The target is the tRNA threonylcarbamoyladenosine biosynthesis protein TsaE from Bacillota.

Target sequence: MAKTLHFDAGLLVLTSISTEQTMAFGRWLASHLIADDIVCLDGDLGAGKTVLTRGLAEGLGSQGPVSSPTFTLMIEHPAKPGGLALFHFDAYRLSDSGSFCEIGLDEYFTQKGVSVIEWGEVIADILPPQTLYILLLQQDLNQSDSRRIEITWPGCPDRLATLIRRLKEDDPC

Starting binder sequence: ESRLSVSVRRLRKGGRDIVIVRVTYDSGDDYWRFIFLFDSDDEADLARYLREFLRPYLRFRRR

Predicted structure:
């Protein structure tokens, strides 16, 4: 069950205690996203970034499977009928935002899908103002699947406020 | 019939040679795009990596 901490200073914090809850949160969050939205998704290796991305893909109605194997920079997952395409990026192997742009990866930001960028901090300096930021932190003393999820949306404060209100109503886990 | 297209581009970044591989797969119904980054040392196994990675996607619409 996801738990909402206090919304204060533009920050939403919740806890997921399982892979299933992280995926369920991803599915729920996706229902509040629209074409050309960008999600910057950060956290240590194994923090659940790809698990959350799978949930997002399911909720967007994008075709699977979702994975982030070694060498992958981007996969475009086409939409199912009535859904949205997912542009799934992994910036781990890139040295900087210049490489991201030289390869042309930023061109996908405006192609009417939702972009999810794992290790998005690598390219933070070029992310548009409307970018949704998610940080996954392992909250493990003895629960390896427990995660703290921190969410900011600095360019879209009204959308963040709506998200918080809906989270309290919907309880997506 | 499905169509698979592969293009390869080489870049020099930070004193390293990197290989960018773009794959498009047109299943007739859907259009998949993949972009990979390999070091030059990994290039020798590129065909095997692509075949193994793409297998789930290439079978997605085949019945």
């Amino acid at each position: 069950m996801a738990k909402t901490l206090h919304f204060d200073a533009g920050l939403l914090v919740l806890t997921s205690i399982s892979t299933e809850q992280t995926m369920a949160f991803g599915r729920w969050l996706a229902s509040h996203l629209i074409a050309d939205d960008i999600v910057c998704l950060d956290g240590d290796l194994g923090a659940g970034k790809t698990v959350l991305t799978r949930g997002l893909a399911e909720g967007l109605g994008s075709q699977g499977p979702v994975s982030s194997p070694t060498f992958t920079l981007m996969i475009e997952h086409p939409a199912k009928p009535g859904g949205l395409a997912l542009f799934h990026f992994d910036a781990y192997r890139l040295s900087d935002s210049g490489s991201f742009c030289e390869i042309g990866l930023d061109e996908y930001f405006t192609q009417k899908g939702v972009s999810v960028i794992e290790w998005g901090e690598v390219i933070a300096d070029i992310l548009p103002p409307q970018t949704l930021y998610i940080l996954l932190l392992q909250q493990d003393l003895n629960q390896s699947d427990s995660r703290r999820i921190e969410i900011t949306w600095p360019g879209c404060p009204d959308r963040l406020a709506t998200l918080i209100r809906r989270l309290k109503e919907d309880d997506p886990c | 019939e499905s169509r698979l297209s592969v293009s390869v581009r080489r870049l020099r970044k930070g004193g390293r040679d990197i290989v960018i591989v773009r794959v498009t797969y047109d299943s007739g119904d859907d259009y998949w795009r993949f972009i990979f980054l390999f070091d030059s040392d990994d290039e020798a196994d590129l065909a095997r990596y692509l075949r193994e990675f793409l297998r789930p996607y290439l079978r997605f619409r085949r019945r």

All structures and binding outcomes described here come from computation, and none has been measured.

The first mutant carries F36S and F38D and is expected to be a much weaker binder than the starting design. Both phenylalanines sit on the binder's third strand, where Phe36 rests against the target's Phe71 and Thr72, and Phe38 also meets Phe71. With a small polar serine and a charged aspartate in their place, no reliable bound arrangement emerges, probably because the target's ring loses its nonpolar cover.

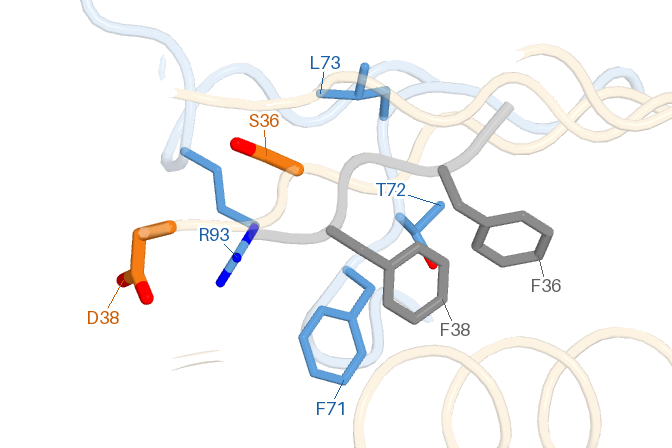
F36S and F38D laid onto the earlier design's pose near the target's Phe71 and Thr72, with old side chains gray, new ones orange and target residues blue. Throughout, dashed lines are the polar contacts of just the one model drawn; the description keeps to bonds found in a majority of the models.

I35V with F60Y is expected to give a stronger binder. On the third strand, Val35 keeps the backbone hydrogen bonds to the target's Leu73 and Met74 and still touches both, along with Leu105, though it no longer reaches Tyr108. In a binder loop, Phe60 only grazed the target's Gly64, whereas Tyr60 lies against Gln63, Gly64 and Pro65. That broader contact may explain the gain, but the two effects cannot be separated. This mutant becomes the working design.

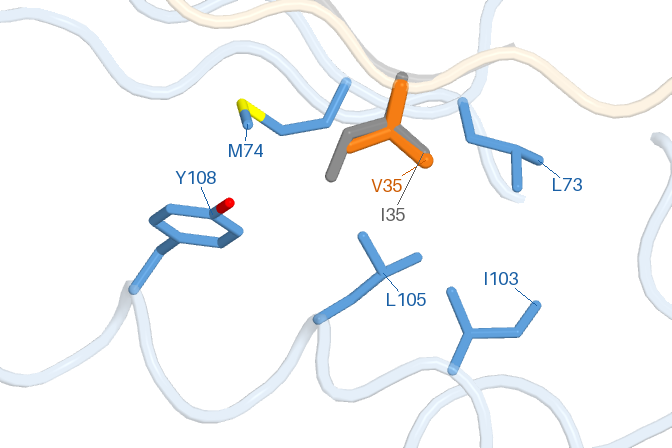
I35V beside the target's Leu73, Met74, Leu105 and Tyr108.

Adding L37V and R62W yields what is expected to be a much weaker binder. Like the leucine before it, Val37 on the third strand hydrogen-bonds through its backbone to the target's Phe71 and Arg93 and touches Leu73; it now touches Arg93 too. The binder's loop position 62 makes no lasting contact with either side chain. Elsewhere, the binder's Lys13 leaves the target's Ser99, but these small shifts hardly explain the drop.

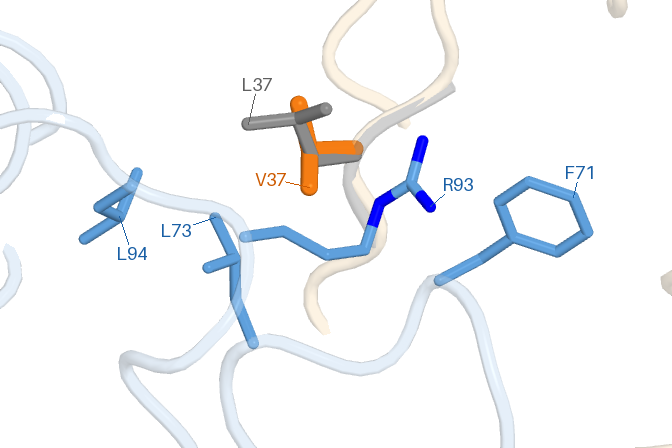
L37V with the target's Phe71, Leu73 and Arg93.

With K13L and G14A, the mutant is expected to be a stronger binder. Lys13, on the binder's first strand, touched the target's Ser99 and formed a salt bridge with Glu102. Leu13 trades that bridge for packing against Ser99, Glu102 and Ile103, while Ala14 in the adjoining loop just brushes the target. The binder's Arg9 now pairs with Glu102, and its Arg22 with the target's Glu107. The interface thus plausibly gains nonpolar contact while keeping a partner for the glutamate. Both replacements join the working design.

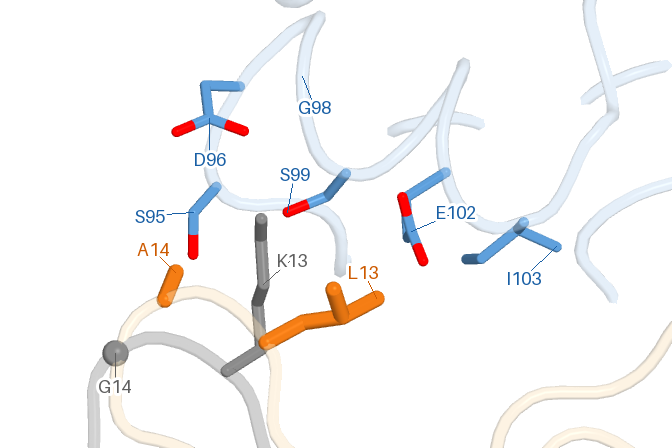
K13L and G14A near the target's Ser95, Ser99, Glu102 and Ile103.

A much weaker binder is expected from W32S with L37V. The large ring of Trp32, early in the third strand, spans the target's Gln63, His77 and Pro78, whereas serine scarcely reaches Glu76 and Pro78. Val37 loses the backbone hydrogen bond to the target's Arg93, and the binder's Asp30 and Tyr57 lose hold of the target's Pro78 and Pro65, respectively. Removing the ring probably loosens this end of the interface, although the valine may also contribute.

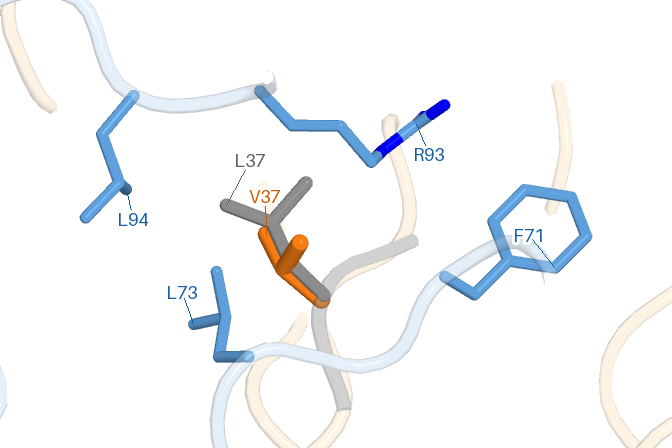
L37V among the target's Phe71, Leu73, Arg93 and Leu94.

The mutant combining F38I and Y57L is expected to be a much weaker binder. Ile38 still touches the target's Phe71, though without an aromatic face. Tyr57, on the binder's helix, lay against the target's Pro65 and hydrogen-bonded to its backbone; the shorter leucine makes no lasting contact. The binder's Arg9 and Arg22 also lose their salt bridges. Either missing ring could be responsible.

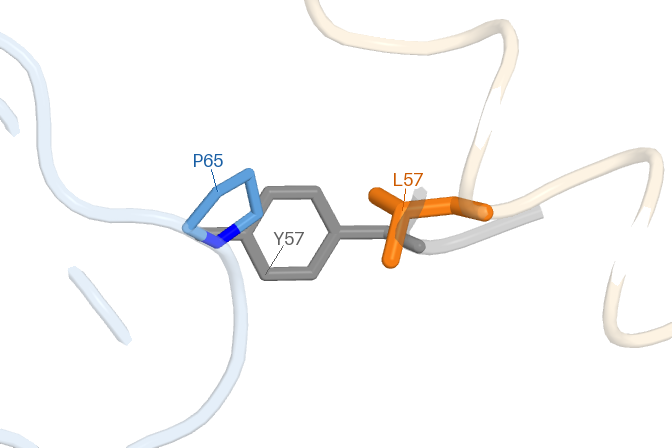
Y57L near the target's Pro65, with the old binder laid onto the new pose.

W32F and R33K together are expected to make a much weaker binder. Phe32 retains only the target's Pro78 from the tryptophan's contacts. Next along the strand, Arg33 formed a salt bridge with the target's Glu76, leaned on Tyr108 and hydrogen-bonded to Gln111. Lys33 keeps just the backbone pairing and packing with Glu76. Both replacements look conservative, yet each drops contacts made by a broad, flat group.

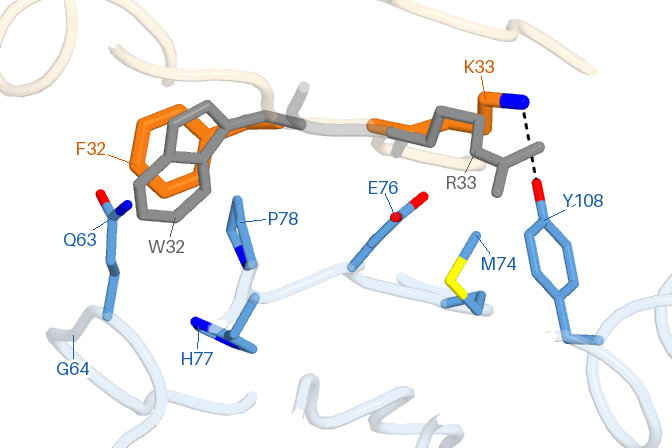
W32F and R33K with the target's Gln63, Glu76, His77, Pro78 and Tyr108.

For W32Y with F34W, the expectation is a weaker binder. Tyr32 reaches the target's Pro78 but not Gln63 or His77. On the same strand, Trp34 touches the target's Ile75 just as phenylalanine did, gaining no new partner. The binder's helix residues Phe53 and Tyr57 lose contact with the target's Pro69 and Pro65, respectively, perhaps because the bulkier ring displaces them.

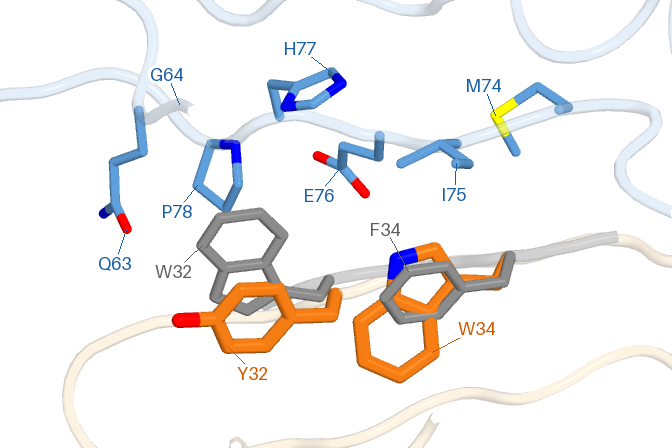
W32Y and F34W near the target's Gln63, Ile75, His77 and Pro78.

Pairing A14V with L37V is expected to produce a much weaker binder. The binder's Val14 remains at the fringe, skimming the target's Ser95, Asp96 and Ser99. Val37 still touches the target's Leu73 but loses the backbone hydrogen bond to Arg93, and the binder's Arg22 lets go of the target's Glu107 and Tyr108. L37V has now accompanied three different replacements with the same outcome. This suggests that a short side chain branched near the backbone fits poorly here, though it is never tested alone.

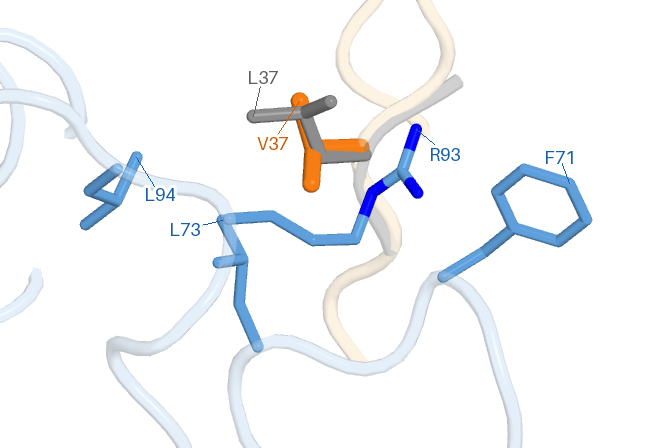
L37V beside the target's Phe71, Leu73 and Arg93.

The mutant with R33Q and F38R is expected to be a much weaker binder. Gln33 keeps the backbone pairing with the target's Glu76 and hydrogen-bonds to Tyr108, but being neutral it cannot form the salt bridge. Arg38 makes no lasting contact where phenylalanine met the target's Phe71. The binder's Arg9 also releases the target's Glu102. Losing the ring at position 38 is a plausible cause, given the earlier mutants there.

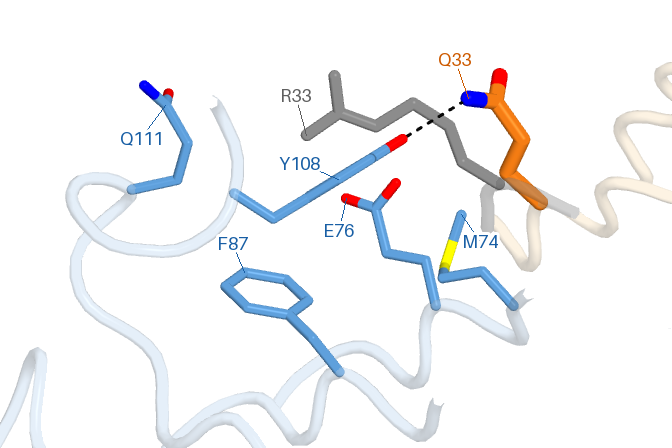
R33Q with the target's Glu76, Tyr108 and Gln111.

R33T with V35L is expected to leave the binder about as strong as the working design, which stays unchanged. Thr33 exchanges the salt bridge to the target's Glu76 for a hydrogen bond and keeps the backbone pairing. Leu35 preserves the backbone bonds and packing with the target's Leu73 and Met74, but misses Leu105. The positive charge at position 33 therefore seems dispensable, at least in this combination.

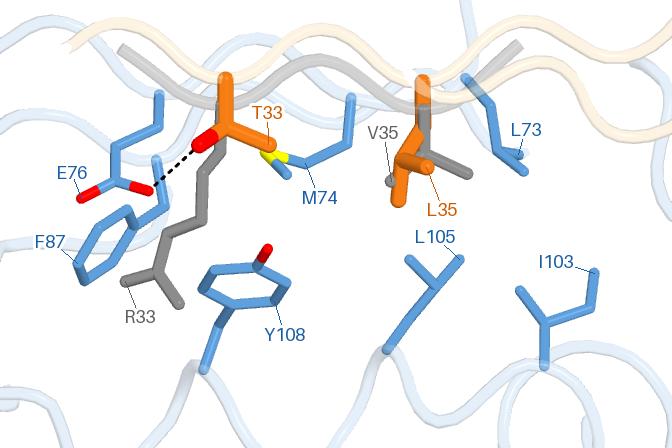
R33T and V35L near the target's Leu73, Met74, Glu76 and Leu105.

Combining R33W and F38I is expected to give a much weaker binder. No dependable pose is found, so the new contacts cannot be read. The replacements remove the binder's salt bridge to the target's Glu76 and one of its rings against Phe71. Tryptophan may crowd position 33, but F38I has already appeared in a much weaker mutant and could suffice.

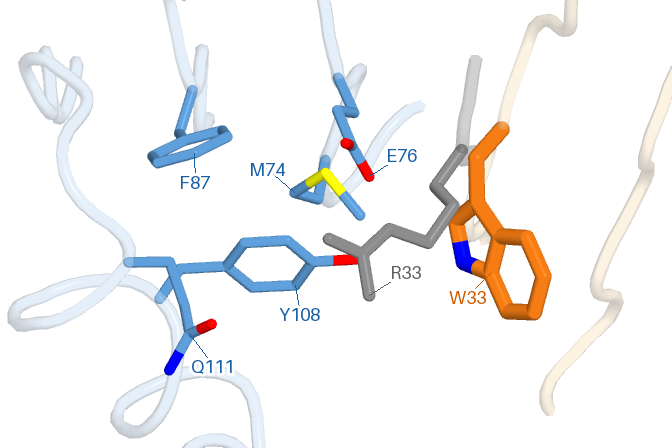
R33W near the target's Met74, Glu76 and Tyr108.

R22F plus W32F is expected to result in a weaker binder. Arg22, on the binder's second strand, hydrogen-bonded to the target's Ile103 backbone and Tyr108 and paired with Glu107. Phenylalanine can form none of these bonds and simply rests on Ile103. Phe32 again touches only the target's Pro78, so lost polar bonds and reduced ring coverage may both count.

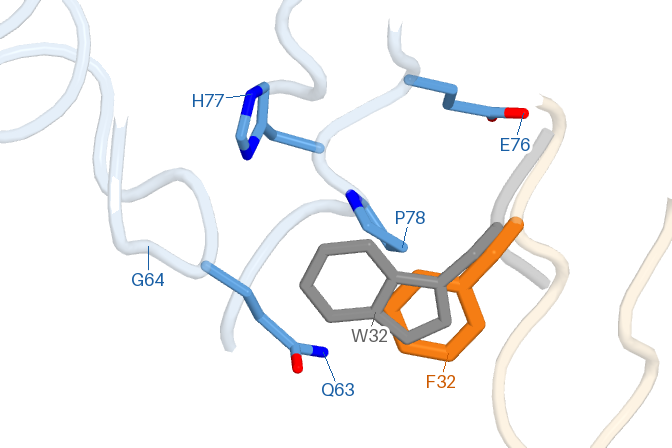
W32F beside the target's Gln63, His77 and Pro78.

A mutant bearing V35L and F36R is expected to be a much weaker binder. It has no convincing bound pose. Leu35 was tolerated alongside Thr33, so suspicion falls on Arg36, which puts a flexible, charged side chain where a ring lay against the target's Phe71 and Thr72.

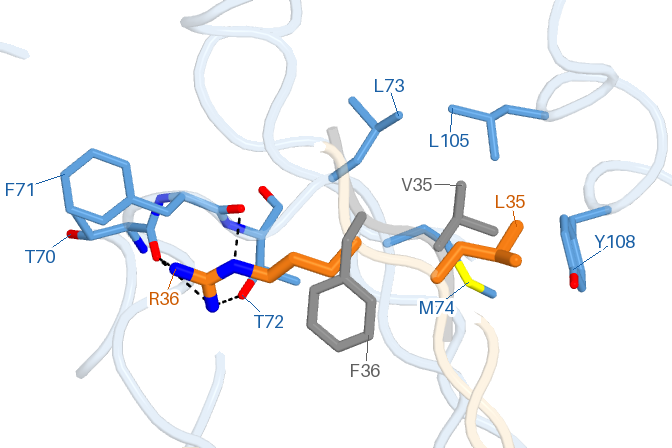
V35L and F36R with the target's Phe71, Thr72, Leu73 and Met74.

With D30S and F38I, a much weaker binder is expected. Ser30, in the loop before the third strand, reproduces the aspartate's hydrogen bond to the target's Gln63 and its contact with Pro78. Ile38 here fails to stay on the target's Phe71, and the binder's Arg9 and Leu13 lose Glu102 and Ser99 of the target, respectively. Since the serine preserves its contacts, the isoleucine is the likelier cause.

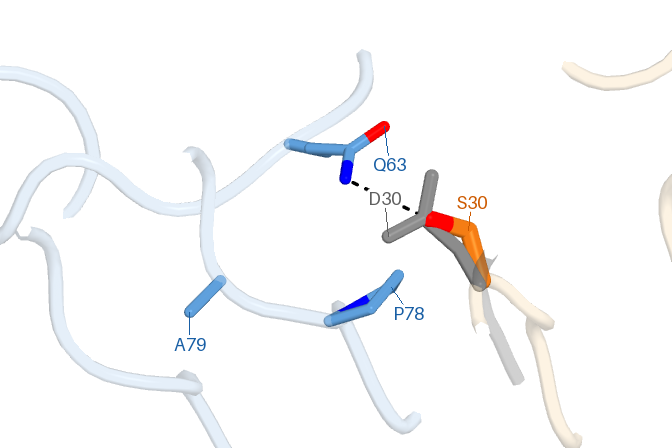
D30S near the target's Gln63, Pro78 and Ala79.

F38Y together with D39F is expected to make a much weaker binder. The model cannot place it on the target with confidence. Tyrosine adds a hydroxyl to the ring that met the target's Phe71, while D39F removes the neighbouring carboxylate that paired with the target's Arg93. Either could be disruptive, so whether tyrosine alone would fit remains open.

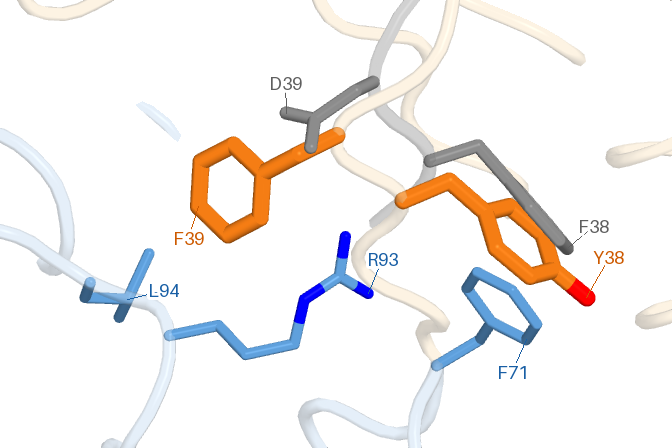
F38Y and D39F laid onto the earlier design's pose near the target's Phe71 and Arg93.

The replacements A14I and L37Q are expected to yield a weaker binder. The binder's Ile14 only grazes the target's Asp96. Gln37 keeps the backbone bond to the target's Phe71 and the contact with Leu73, but loses the bond to Arg93. The drop is smaller than in the Val37 mutants, perhaps because glutamine is closer to leucine in reach, although its polar tip is less suited to Leu73.

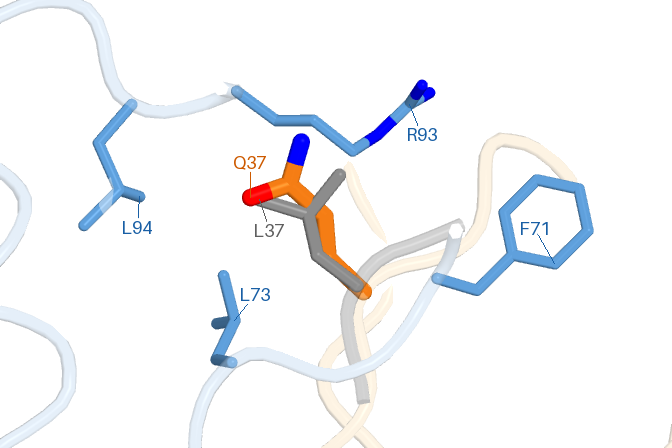
L37Q with the target's Phe71, Leu73 and Arg93.

Y31F with R33Y is expected to be neither a stronger nor a weaker binder, and is not carried forward. The binder's position 31 hardly meets the target with either ring. Tyr33 gives up the salt bridge but lies against the target's Met74, Glu76 and Tyr108, with the backbone pairing intact. Packing may compensate for the lost charge interaction.

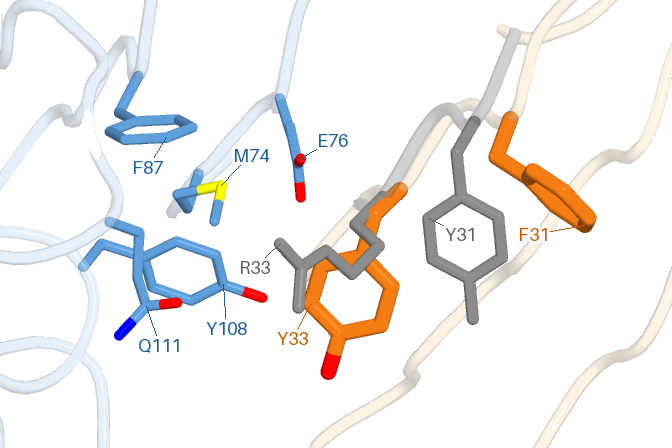
Y31F and R33Y near the target's Met74, Glu76 and Tyr108.

D42E and Y57F, both on the binder's helix, are expected to give a stronger binder. Glu42 stays against the target's Phe71 and forms a salt bridge with Arg93, a bond the shorter aspartate made only in some designs. Phe57 loses the hydrogen bond to the backbone of the target's Pro65, yet still rests on that residue and adds Ile75, suggesting that the ring matters more than the hydroxyl. The binder's Arg16 and Arg62 also gain contacts with the target's Ser95 and Pro81, respectively. Neither replacement can be credited alone, and both enter the working design.

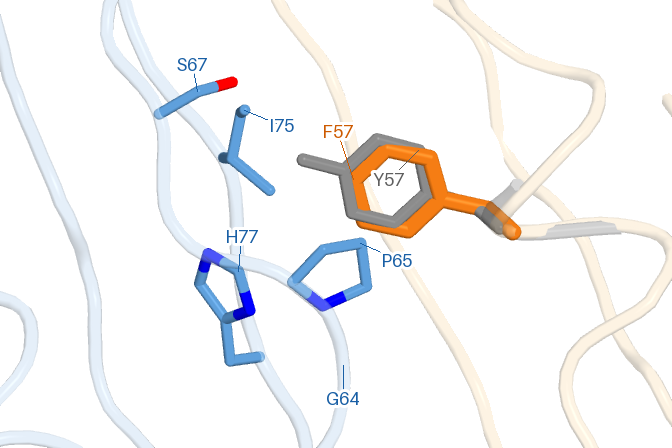
Y57F beside the target's Pro65 and Ile75.

The best design overall therefore carries K13L, G14A, I35V, D42E, Y57F and F60Y. It is expected to be a much stronger binder than the starting design, and its interface is predicted with confidence.

Final binder sequence: ESRLSVSVRRLRLAGRDIVIVRVTYDSGDDYWRFVFLFDSDEEADLARYLREFLRPFLRYRRR

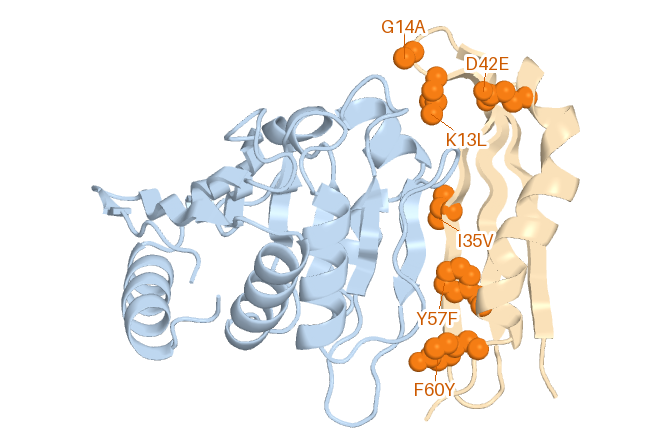
The whole final complex, with the target pale blue, the binder pale orange and side chains that differ from the start as orange spheres.

The predictions favor a binder whose third strand pairs, through the backbone at positions 33, 35 and 37, with the target's stretch from Phe71 to Glu76. Around the target's Phe71, they favor phenylalanine at binder positions 36 and 38, supported by Tyr49, with acidic residues at 39 and 42 facing the target's Arg93. Leucine is preferred at 37, and valine suits 35, where leucine also seems tolerated. Position 33 appears more flexible, accommodating arginine, threonine or tyrosine in the combinations tried.

Toward the target's Gln63, Pro65, Ile75 and Pro78, the favored binder has tryptophan at 32 and aromatic rings at 34, 53, 57 and 60. Against the target's helix around Glu102 and Ile103, it has a nonpolar Leu13, with Arg9 and Arg22 supplying polar bonds.

The predictions argue against polar or charged side chains at 36 and 38, isoleucine at 38, valine at 37 and anything smaller than tryptophan at 32. Because every mutant changes two positions, these preferences are inferences, firmest where the same pattern recurs with different partners.